Biochemist: How does a small protein hold on to a strand whose side chains alternate between charged and greasy, with small hydroxyl residues at one end and lysines at the other? Each charge needs an opposite partner, or at least no like one, and the greasy patches need cover. The target is a HutD-family protein from Listeria, possibly one domain of it.
Target sequence: MYIILDQKDYKTIEWSGGDSIEILIFPYDRSFQNKDFDLRISRTKLYQKESRFTDLPGYTRDLISLHGNVTLCHQENSTERIVKMAPFKLDHFNGSAKTTSLGSGEDFNFIYRDGLATKIEILHQNQTKNFLIEPYSFQLIHAISDLIEIQIEPENDYLRDELVLKKGDSLLVFNETAKFTFQNASIASNSELAILCTFDTLHNREYYQNFVDGILSDHS
Starting binder, 65 residues: MLHFLRNGYDYFVWFEKDGEYFYYFIIVIDSDGDEIVYIRSYNKDFDELKEAMRGRLEATIKTYD

The predicted pose of the binder on its target:
Amino acid sequence: MYIILDQKDYKTIEWSGGDSIEILIFPYDRSFQNKDFDLRISRTKLYQKESRFTDLPGYTRDLISLHGNVTLCHQENSTERIVKMAPFKLDHFNGSAKTTSLGSGEDFNFIYRDGLATKIEILHQNQTKNFLIEPYSFQLIHAISDLIEIQIEPENDYLRDELVLKKGDSLLVFNETAKFTFQNASIASNSELAILCTFDTLHNREYYQNFVDGILSDHS
Amino acid sequence: MLHFLRNGYDYFVWFEKDGEYFYYFIIVIDSDGDEIVYIRSYNKDFDELKEAMRGRLEATIKTYD
Repeated sequence: MYIILDQKDYKTIEWSGGDSIEILIFPYDRSFQNKDFDLRISRTKLYQKESRFTDLPGYTRDLISLHGNVTLCHQENSTERIVKMAPFKLDHFNGSAKTTSLGSGEDFNFIYRDGLATKIEILHQNQTKNFLIEPYSFQLIHAISDLIEIQIEPENDYLRDELVLKKGDSLLVFNETAKFTFQNASIASNSELAILCTFDTLHNREYYQNFVDGILSDHS
Repeated sequence: MLHFLRNGYDYFVWFEKDGEYFYYFIIVIDSDGDEIVYIRSYNKDFDELKEAMRGRLEATIKTYD
């Protein structure tokens, strides 16, 4: 099963340093401000020359720069780490770190509780991907290029499906075993198409069912 | 100082001792000559510091591979 999420499904949050869109938060009744969620996927525009990131003890952050000139400065106990972000490069860091951004740009952020079984990767032109290889997992595909053509080939040779994902839209995939092929005829063969986030519940059927029930109840 | 070229990036790794503390440094320079990563950490225990450095260097290499 898959669901397309778009601007109507996202929650917009304005703050002093920029604008954020919340693509997904789970559990669905939780909030970033209360720091009581298990995972959150967001996209943020940073307008200020310098911004302090929210302290998130007990969380891990996977941040991908989309564009702009942002430097991340992390201080964590005895460690100082300064990273000039390049487009489509990942920075993985603890939410407990004192993190400041310098410069302006846009990023994609996957935030999750420490120890959750997650993965983040960039999907490139004509990349084939097998989804739901592991039971009780879900994937979110966030389009970072426009008009991504997606071909869906179920494992048991049932009816093939085709869809188009617009830039900024997301495809949420669960309860599915299929081969997905992604392409955009208007860009180069090795160009970045989308960001894939994966969460494996490690066979926690009740937890996974809560995810599925919540997403199906919220979508008209 | 350890220096190597990987995937077009220059990596510099070294240790220093200052008083009771040992330090490691990691610097990554891109193909344009720009410093894109700077990491400094310290510990009183050099074996712990070396292990921490190895983990951080591995993570950094994976980012730029």

Structural biologist: The binder's strand 4 lies beside the target strand. Its I36, Y38 and R40 pair backbone to backbone with the target's K84, I82 and E80. R40 also forms a salt bridge with E80, S41 and Y42 hydrogen-bond near S78 and T79, and I39 packs on R81. From helix 1, R56 leans on R81 too, positive beside positive. All of this, outcomes included, comes from a structure prediction model, not from measurement, and real binding may differ.

Biochemist: The first round changes that salt-bridging arginine in strand 4. Is binding lost with R40V?

Structural biologist: Yes, predicted binding declines severely, so the starting design remains the running best. R40 pairs with the target's E80 through both backbone and charge. With V40 the model finds no placement it trusts. Valine has no charge to offer E80, which probably matters here.

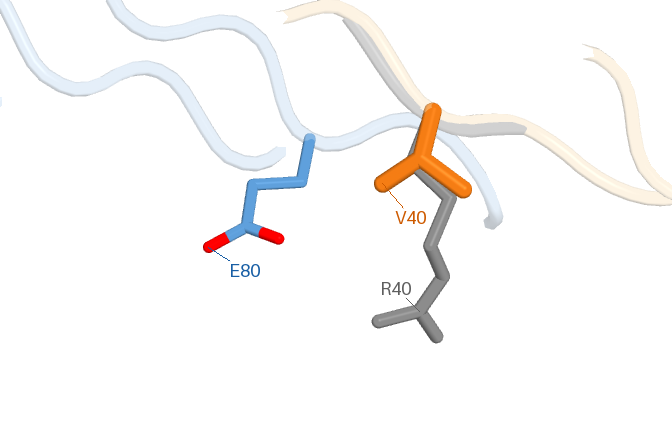
Close-up of R40V laid onto the earlier design's pose, with the old side chain in gray, the new one in orange and the target's E80 in blue. The close-ups each come from a single predicted structure, whose polar contacts are dashed; some don't hold up in repeat predictions, and the text doesn't count them.

Biochemist: The next round has two substitutions in strand 4, I36L and I39V. Is the binder improved by them?

Structural biologist: It appears not; predicted binding worsens greatly, and the pair is dropped. I36 pairs with the target's K84 and I39 packs on R81, but the variant has no reliable pose. Both replacements are greasy too, so polarity doesn't explain the drop, and the two can't be told apart.

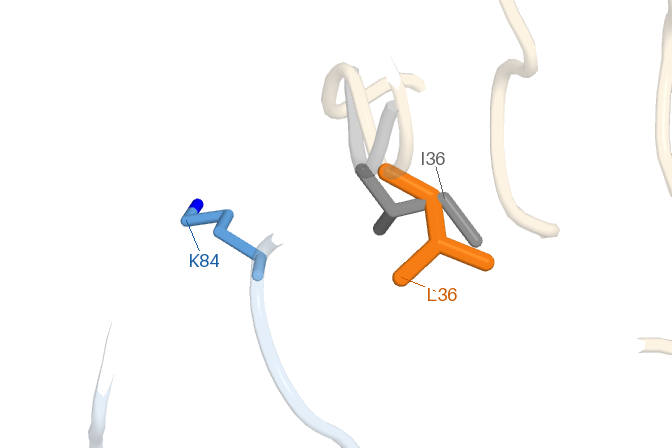
Close-up of I36L laid onto the earlier design's pose, with the target's K84.

Biochemist: Now E35D in the loop before strand 4, S41A in the strand and Y64G near the end of helix 1. Is this variant worse at binding the target than the running best?

Structural biologist: No, it is predicted to be about equivalent, and the running best stays. A41 gives up the serine's hydrogen bonds to the target's S78 and T79 but still packs on T79. D35 gains a backbone hydrogen bond to K84, and Y42 pairs with S78. G64 loses only faint contacts with V83 and K89. The gains may offset the losses.

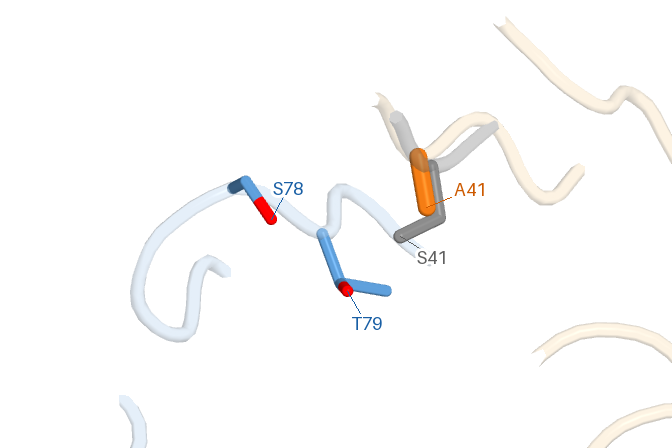
Close-up of S41A, with the target's S78 and T79.

Biochemist: The following round combines I36A and Y42M in strand 4 with Y64R in helix 1. Is binding lost?

Structural biologist: Yes, the model expects a large decline, and none of the three is kept. I36 pairs with the target's K84, Y42 covers S78, and Y64 sits lightly by V83 and K89. No dependable pose remains to show what replaces them. R64 would bring positive charge towards a lysine, a plausible handicap, but the blame can't be divided.

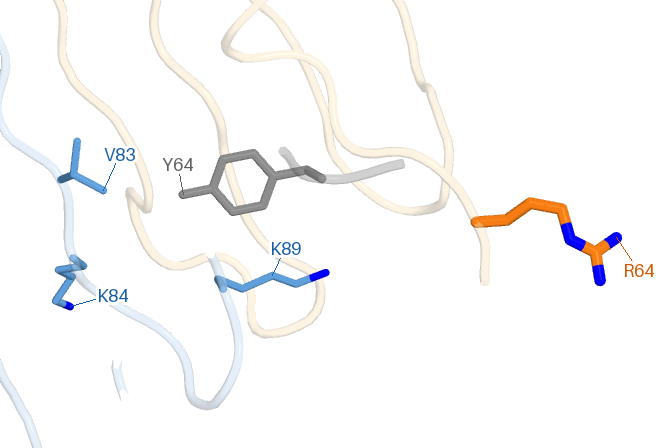
Close-up of Y64R laid onto the earlier design's pose, with the target's V83, K84 and K89.

Biochemist: A single substitution next, I36V. Does it improve the binder?

Structural biologist: It appears not; binding is predicted to worsen, and I36 stays. V36 keeps the backbone pairing with the target's K84, so the listed contact is unchanged. Valine is smaller than isoleucine, and the lost bulk may be the cost.

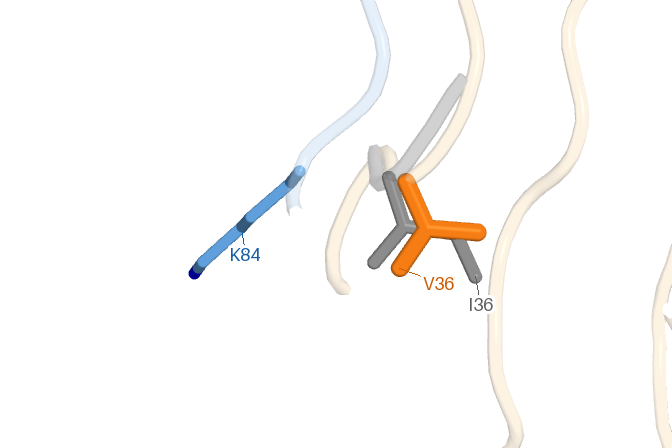
Close-up of I36V, with the target's K84.

Biochemist: Over to helix 1, where R56 sits against the target's R81. Is the R56F variant worse at binding than the running best?

Structural biologist: No, it is predicted to be better, and it becomes the running best. F56 packs on both T79 and R81. Removing a like charge beside R81 and putting an aromatic ring there is the likely reason, and since nothing else changes, the gain belongs to this substitution.

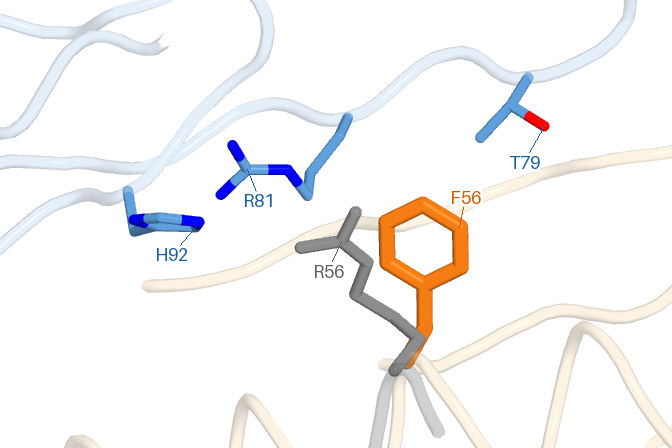
Close-up of R56F, with the target's T79, R81 and H92.

Biochemist: With F56 in place, the next round is S41N in strand 4. Is binding lost?

Structural biologist: Yes, a steep decline is predicted, so S41 stays. The serine hydrogen-bonds to the target's S78 and T79 and packs on T79. N41 leaves the model without a credible pose. Asparagine is polar as well, so its larger size is the likelier problem.

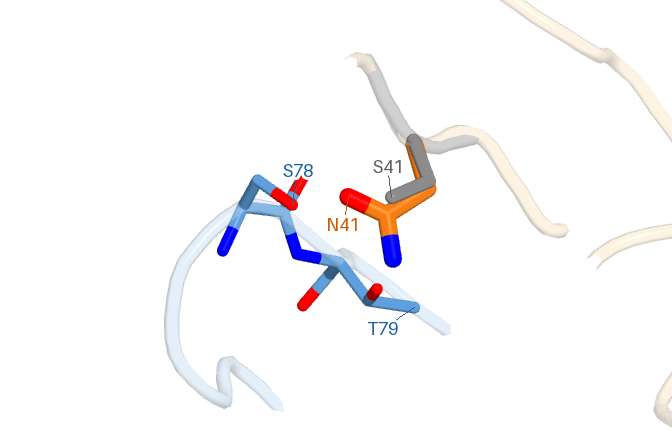
Close-up of S41N laid onto the earlier design's pose, with the target's S78 and T79.

Biochemist: Three substitutions together now: Y24F in strand 3, with K50Y and G55N in helix 1. Is the binder improved?

Structural biologist: It appears so; predicted binding is better, and all three are carried forward. The contacts don't say why. Y24 only grazes the target's T79, F24 has no steady contact, and positions 50 and 55 have none before or after. The credit can't be assigned to any one of them.

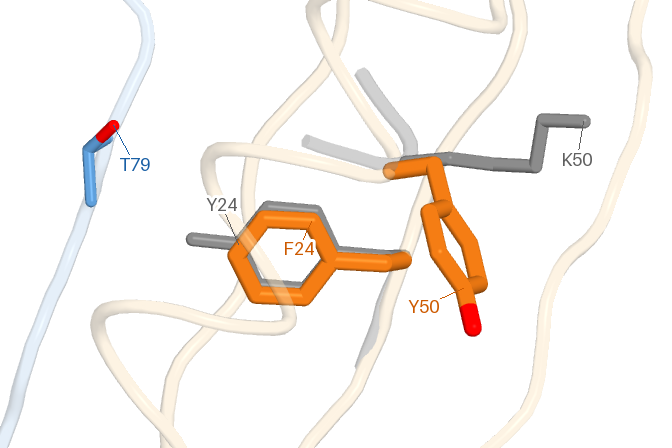
Close-up of Y24F and K50Y, with the target's T79.

Biochemist: On that new background come I36V and Y42R in strand 4, plus F56H in helix 1. Is this variant worse than the running best?

Structural biologist: Yes, it is predicted to be worse, and the running best is unchanged. V36 keeps its backbone pairing with the target's K84 but no longer packs on it. R42 and H56 make only glancing contact where Y42 covers S78 and F56 covers T79 and R81. S41 also loses its hydrogen bonds to S78. Lost packing probably contributes, though the shares are unknown.

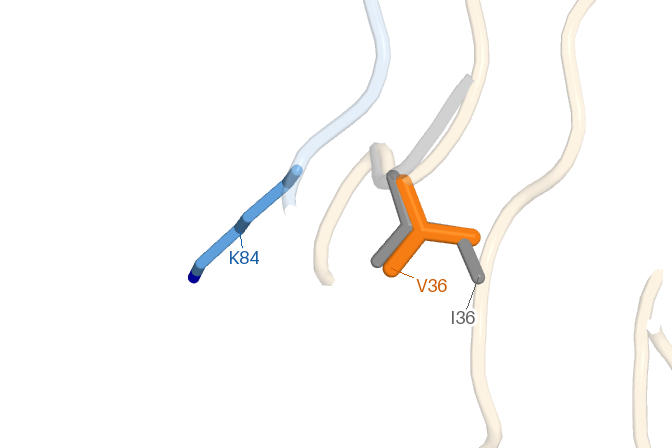
Close-up of I36V, with the target's K84.

Biochemist: The next pair is R40M and S41A, neighbours in strand 4. Is binding lost?

Structural biologist: Yes, the prediction is a large loss, and both are left out. M40 still pairs with the target's E80 through its backbone, and A41 still packs on T79 without the serine's hydrogen bonds. Y42 even gains a backbone pairing with S78. Methionine, like valine, has no charge for E80, which may be the larger fault, but this round doesn't separate the two.

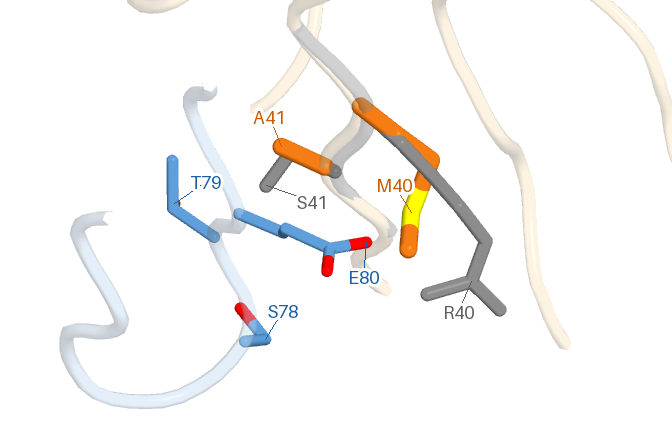
Close-up of S41A and R40M, with the target's S78, T79 and E80.

Biochemist: Back to the loop before strand 4, with D34S and E35D. Do they improve the binder?

Structural biologist: It appears not; predicted binding hardly changes, and the running best keeps D34 and E35. D34 has a salt bridge with the target's K84 that S34 can't make, and I36 stops packing on K84. D35, however, gains a backbone hydrogen bond to that lysine, which may compensate.

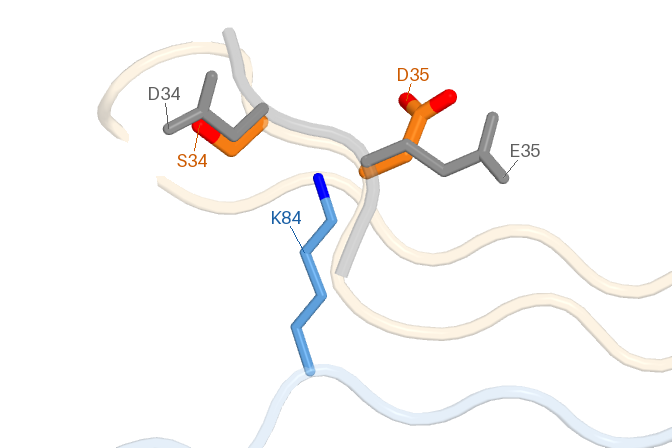
Close-up of E35D and D34S, with the target's K84.

Biochemist: Now L5K in strand 1 together with I36Y in strand 4. Is the variant worse at binding than the running best?

Structural biologist: No, it is predicted to be better, and both substitutions join the running best. Position 5 has no steady contact before or after. Y36 keeps the pairing with the target's K84, packs on V83 and K89, and hydrogen-bonds to the backbone of L90. D30 gains a salt bridge with K89, V37 packs on V83 and T63 on H92, while D34 loses its bridge to K84 and F56 its packing on R81. The contacts favor the larger, aromatic Y36 as the cause, but no variant tests it without L5K.

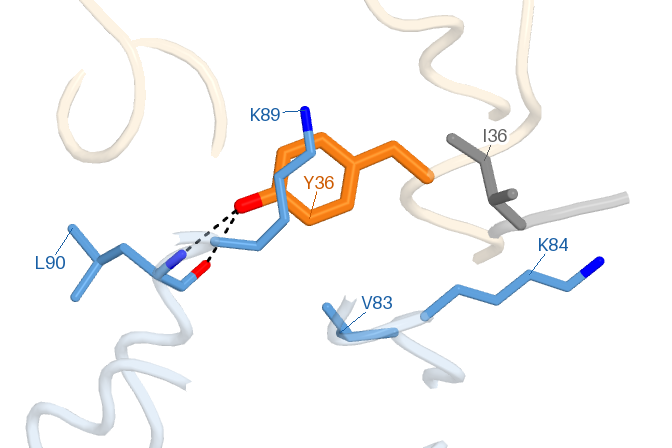
Close-up of I36Y, with the target's V83, K84, K89 and L90.

Biochemist: With Y36 in place, the next round brings Y38M and S41H in strand 4. Is binding lost?

Structural biologist: Yes, a decline is predicted, and Y38 and S41 stay. M38 keeps its pairing with the target's I82 and packs on I82 and K84. H41 packs on S78 and bonds to T79, but the serine's hydrogen bonds to S78 are gone. Salt bridges even appear from E35 to K84 and from R40 to E80, so the contacts don't account for the drop.

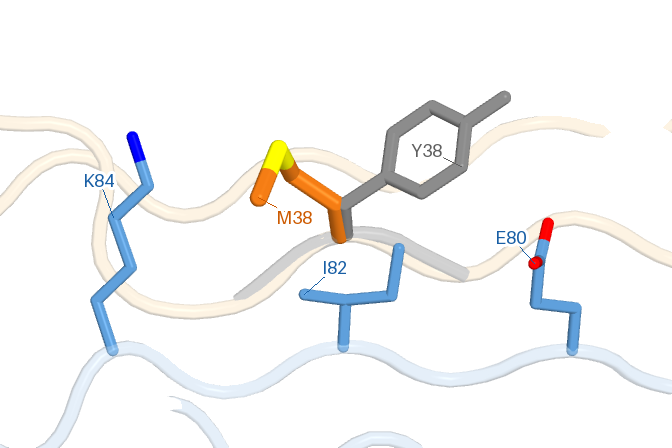
Close-up of Y38M, with the target's E80, I82 and K84.

Biochemist: Then Y36H and Y38V, both in strand 4. Is the binder improved?

Structural biologist: It appears not; predicted binding is far worse, and both tyrosines remain. Y36 reaches the target's V83, K89 and L90, and Y38 packs on I82. The variant has no pose worth reading. Both replacements are smaller than tyrosine, which may cost cover, but their effects can't be separated.

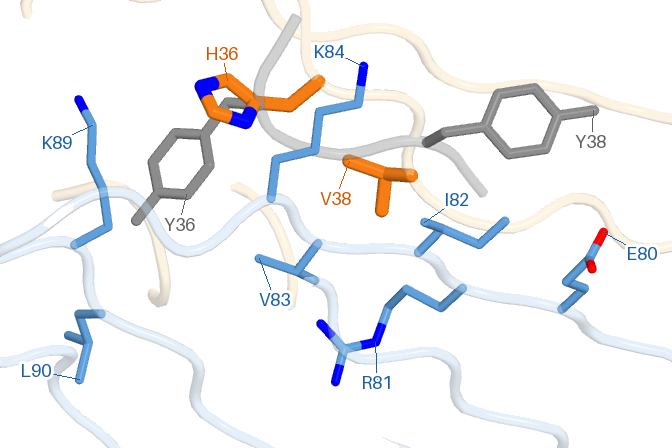
Close-up of Y36H and Y38V laid onto the earlier design's pose, with the target's E80, R81, I82, V83, K84, K89 and L90.

Biochemist: Next come I39W and Y42S in strand 4 and Y64F in helix 1. Is this variant worse than the running best?

Structural biologist: Yes, much worse by prediction, so the running best holds. I39 packs on the target's R81, Y42 covers S78, and Y64 now hydrogen-bonds to the backbone of L90. The model can't settle the variant's pose. Phenylalanine lacks the hydroxyl for that last bond, one possible cost among three changes.

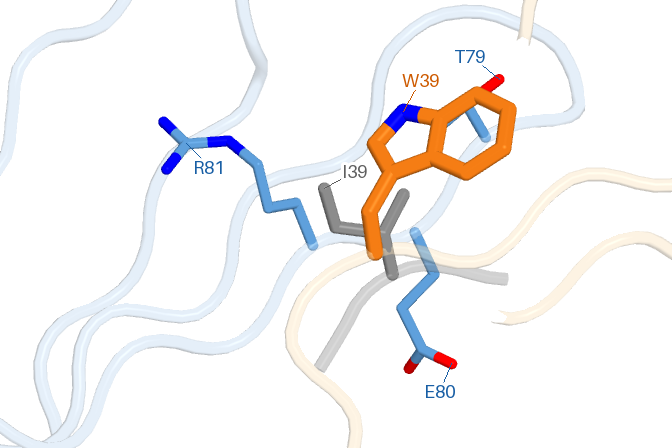
Close-up of I39W laid onto the earlier design's pose, with the target's T79, E80 and R81.

Biochemist: And Y36L in strand 4 with F56M in helix 1: is binding lost?

Structural biologist: Yes, predicted binding declines, and neither is adopted. L36 keeps only the backbone pairing with the target's K84, losing the packing on V83 and K89 and the bond to L90. M56 still packs on T79. Leucine has neither ring nor hydroxyl, so position 36 is the likelier weak point, though the two changes come together.

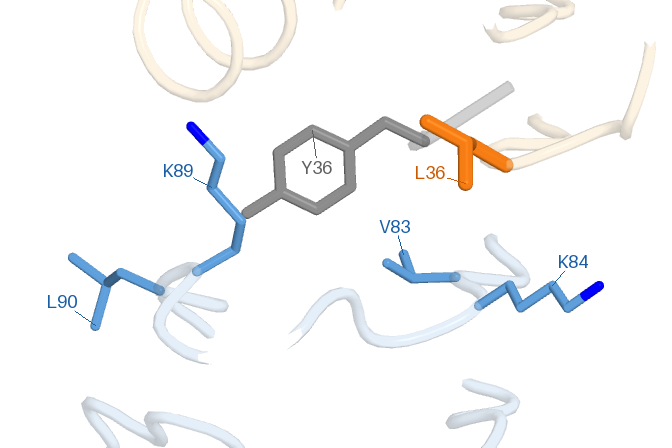
Close-up of Y36L, with the target's V83, K84, K89 and L90.

Biochemist: So which design stands at the end?

Structural biologist: The one carrying L5K, Y24F, I36Y, K50Y, G55N and R56F. It is predicted to bind far better than the start, with a confidently modelled interface.
Final design: MLHFKRNGYDYFVWFEKDGEYFYFFIIVIDSDGDEYVYIRSYNKDFDELYEAMRNFLEATIKTYD

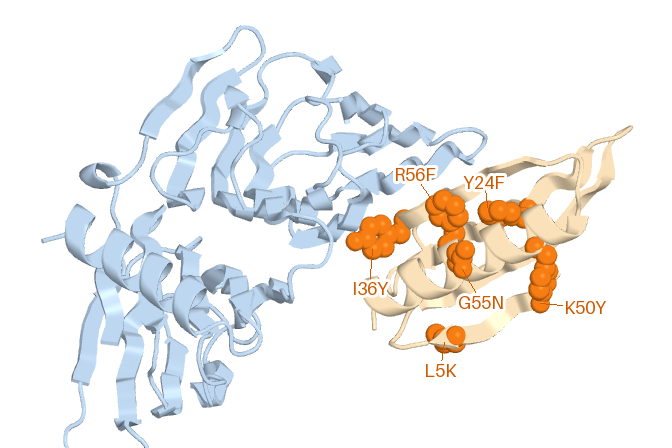
The whole final complex, with the target in pale blue, the binder in pale orange and the side chains that differ from the start as orange spheres.

Biochemist: What, then, does this target want from a binder?

Structural biologist: The predictions favor a strand paired along the target's E80 to K84, with the right side chains on it. Position 36 favors a large aromatic with a hydroxyl: tyrosine reaches V83, K89 and L90, while valine alone is worse than isoleucine, and leucine, alanine and histidine appear only in losing groups. Position 40 favors arginine opposite E80; valine alone fails badly, and methionine fails in company. Position 41 favors something small. Serine is best supported, alanine is tolerated in one group, and asparagine alone is very costly.

Biochemist: And the helix?

Structural biologist: Position 56 favors phenylalanine over arginine, which puts like charge beside R81; histidine and methionine there come only in weaker combinations. Y64 looks useful once it bonds to L90, but that is less certain, since glycine is tolerated in an earlier group. Keeping Y38, I39 and Y42 is the cautious choice, as their replacements lose only in groups. Acids suit the lysine end, as D30 does with K89, though the loop at 34 and 35 tolerates change. What to avoid is positive charge facing R81 or the lysines, an uncharged residue opposite E80, and bulk at 41.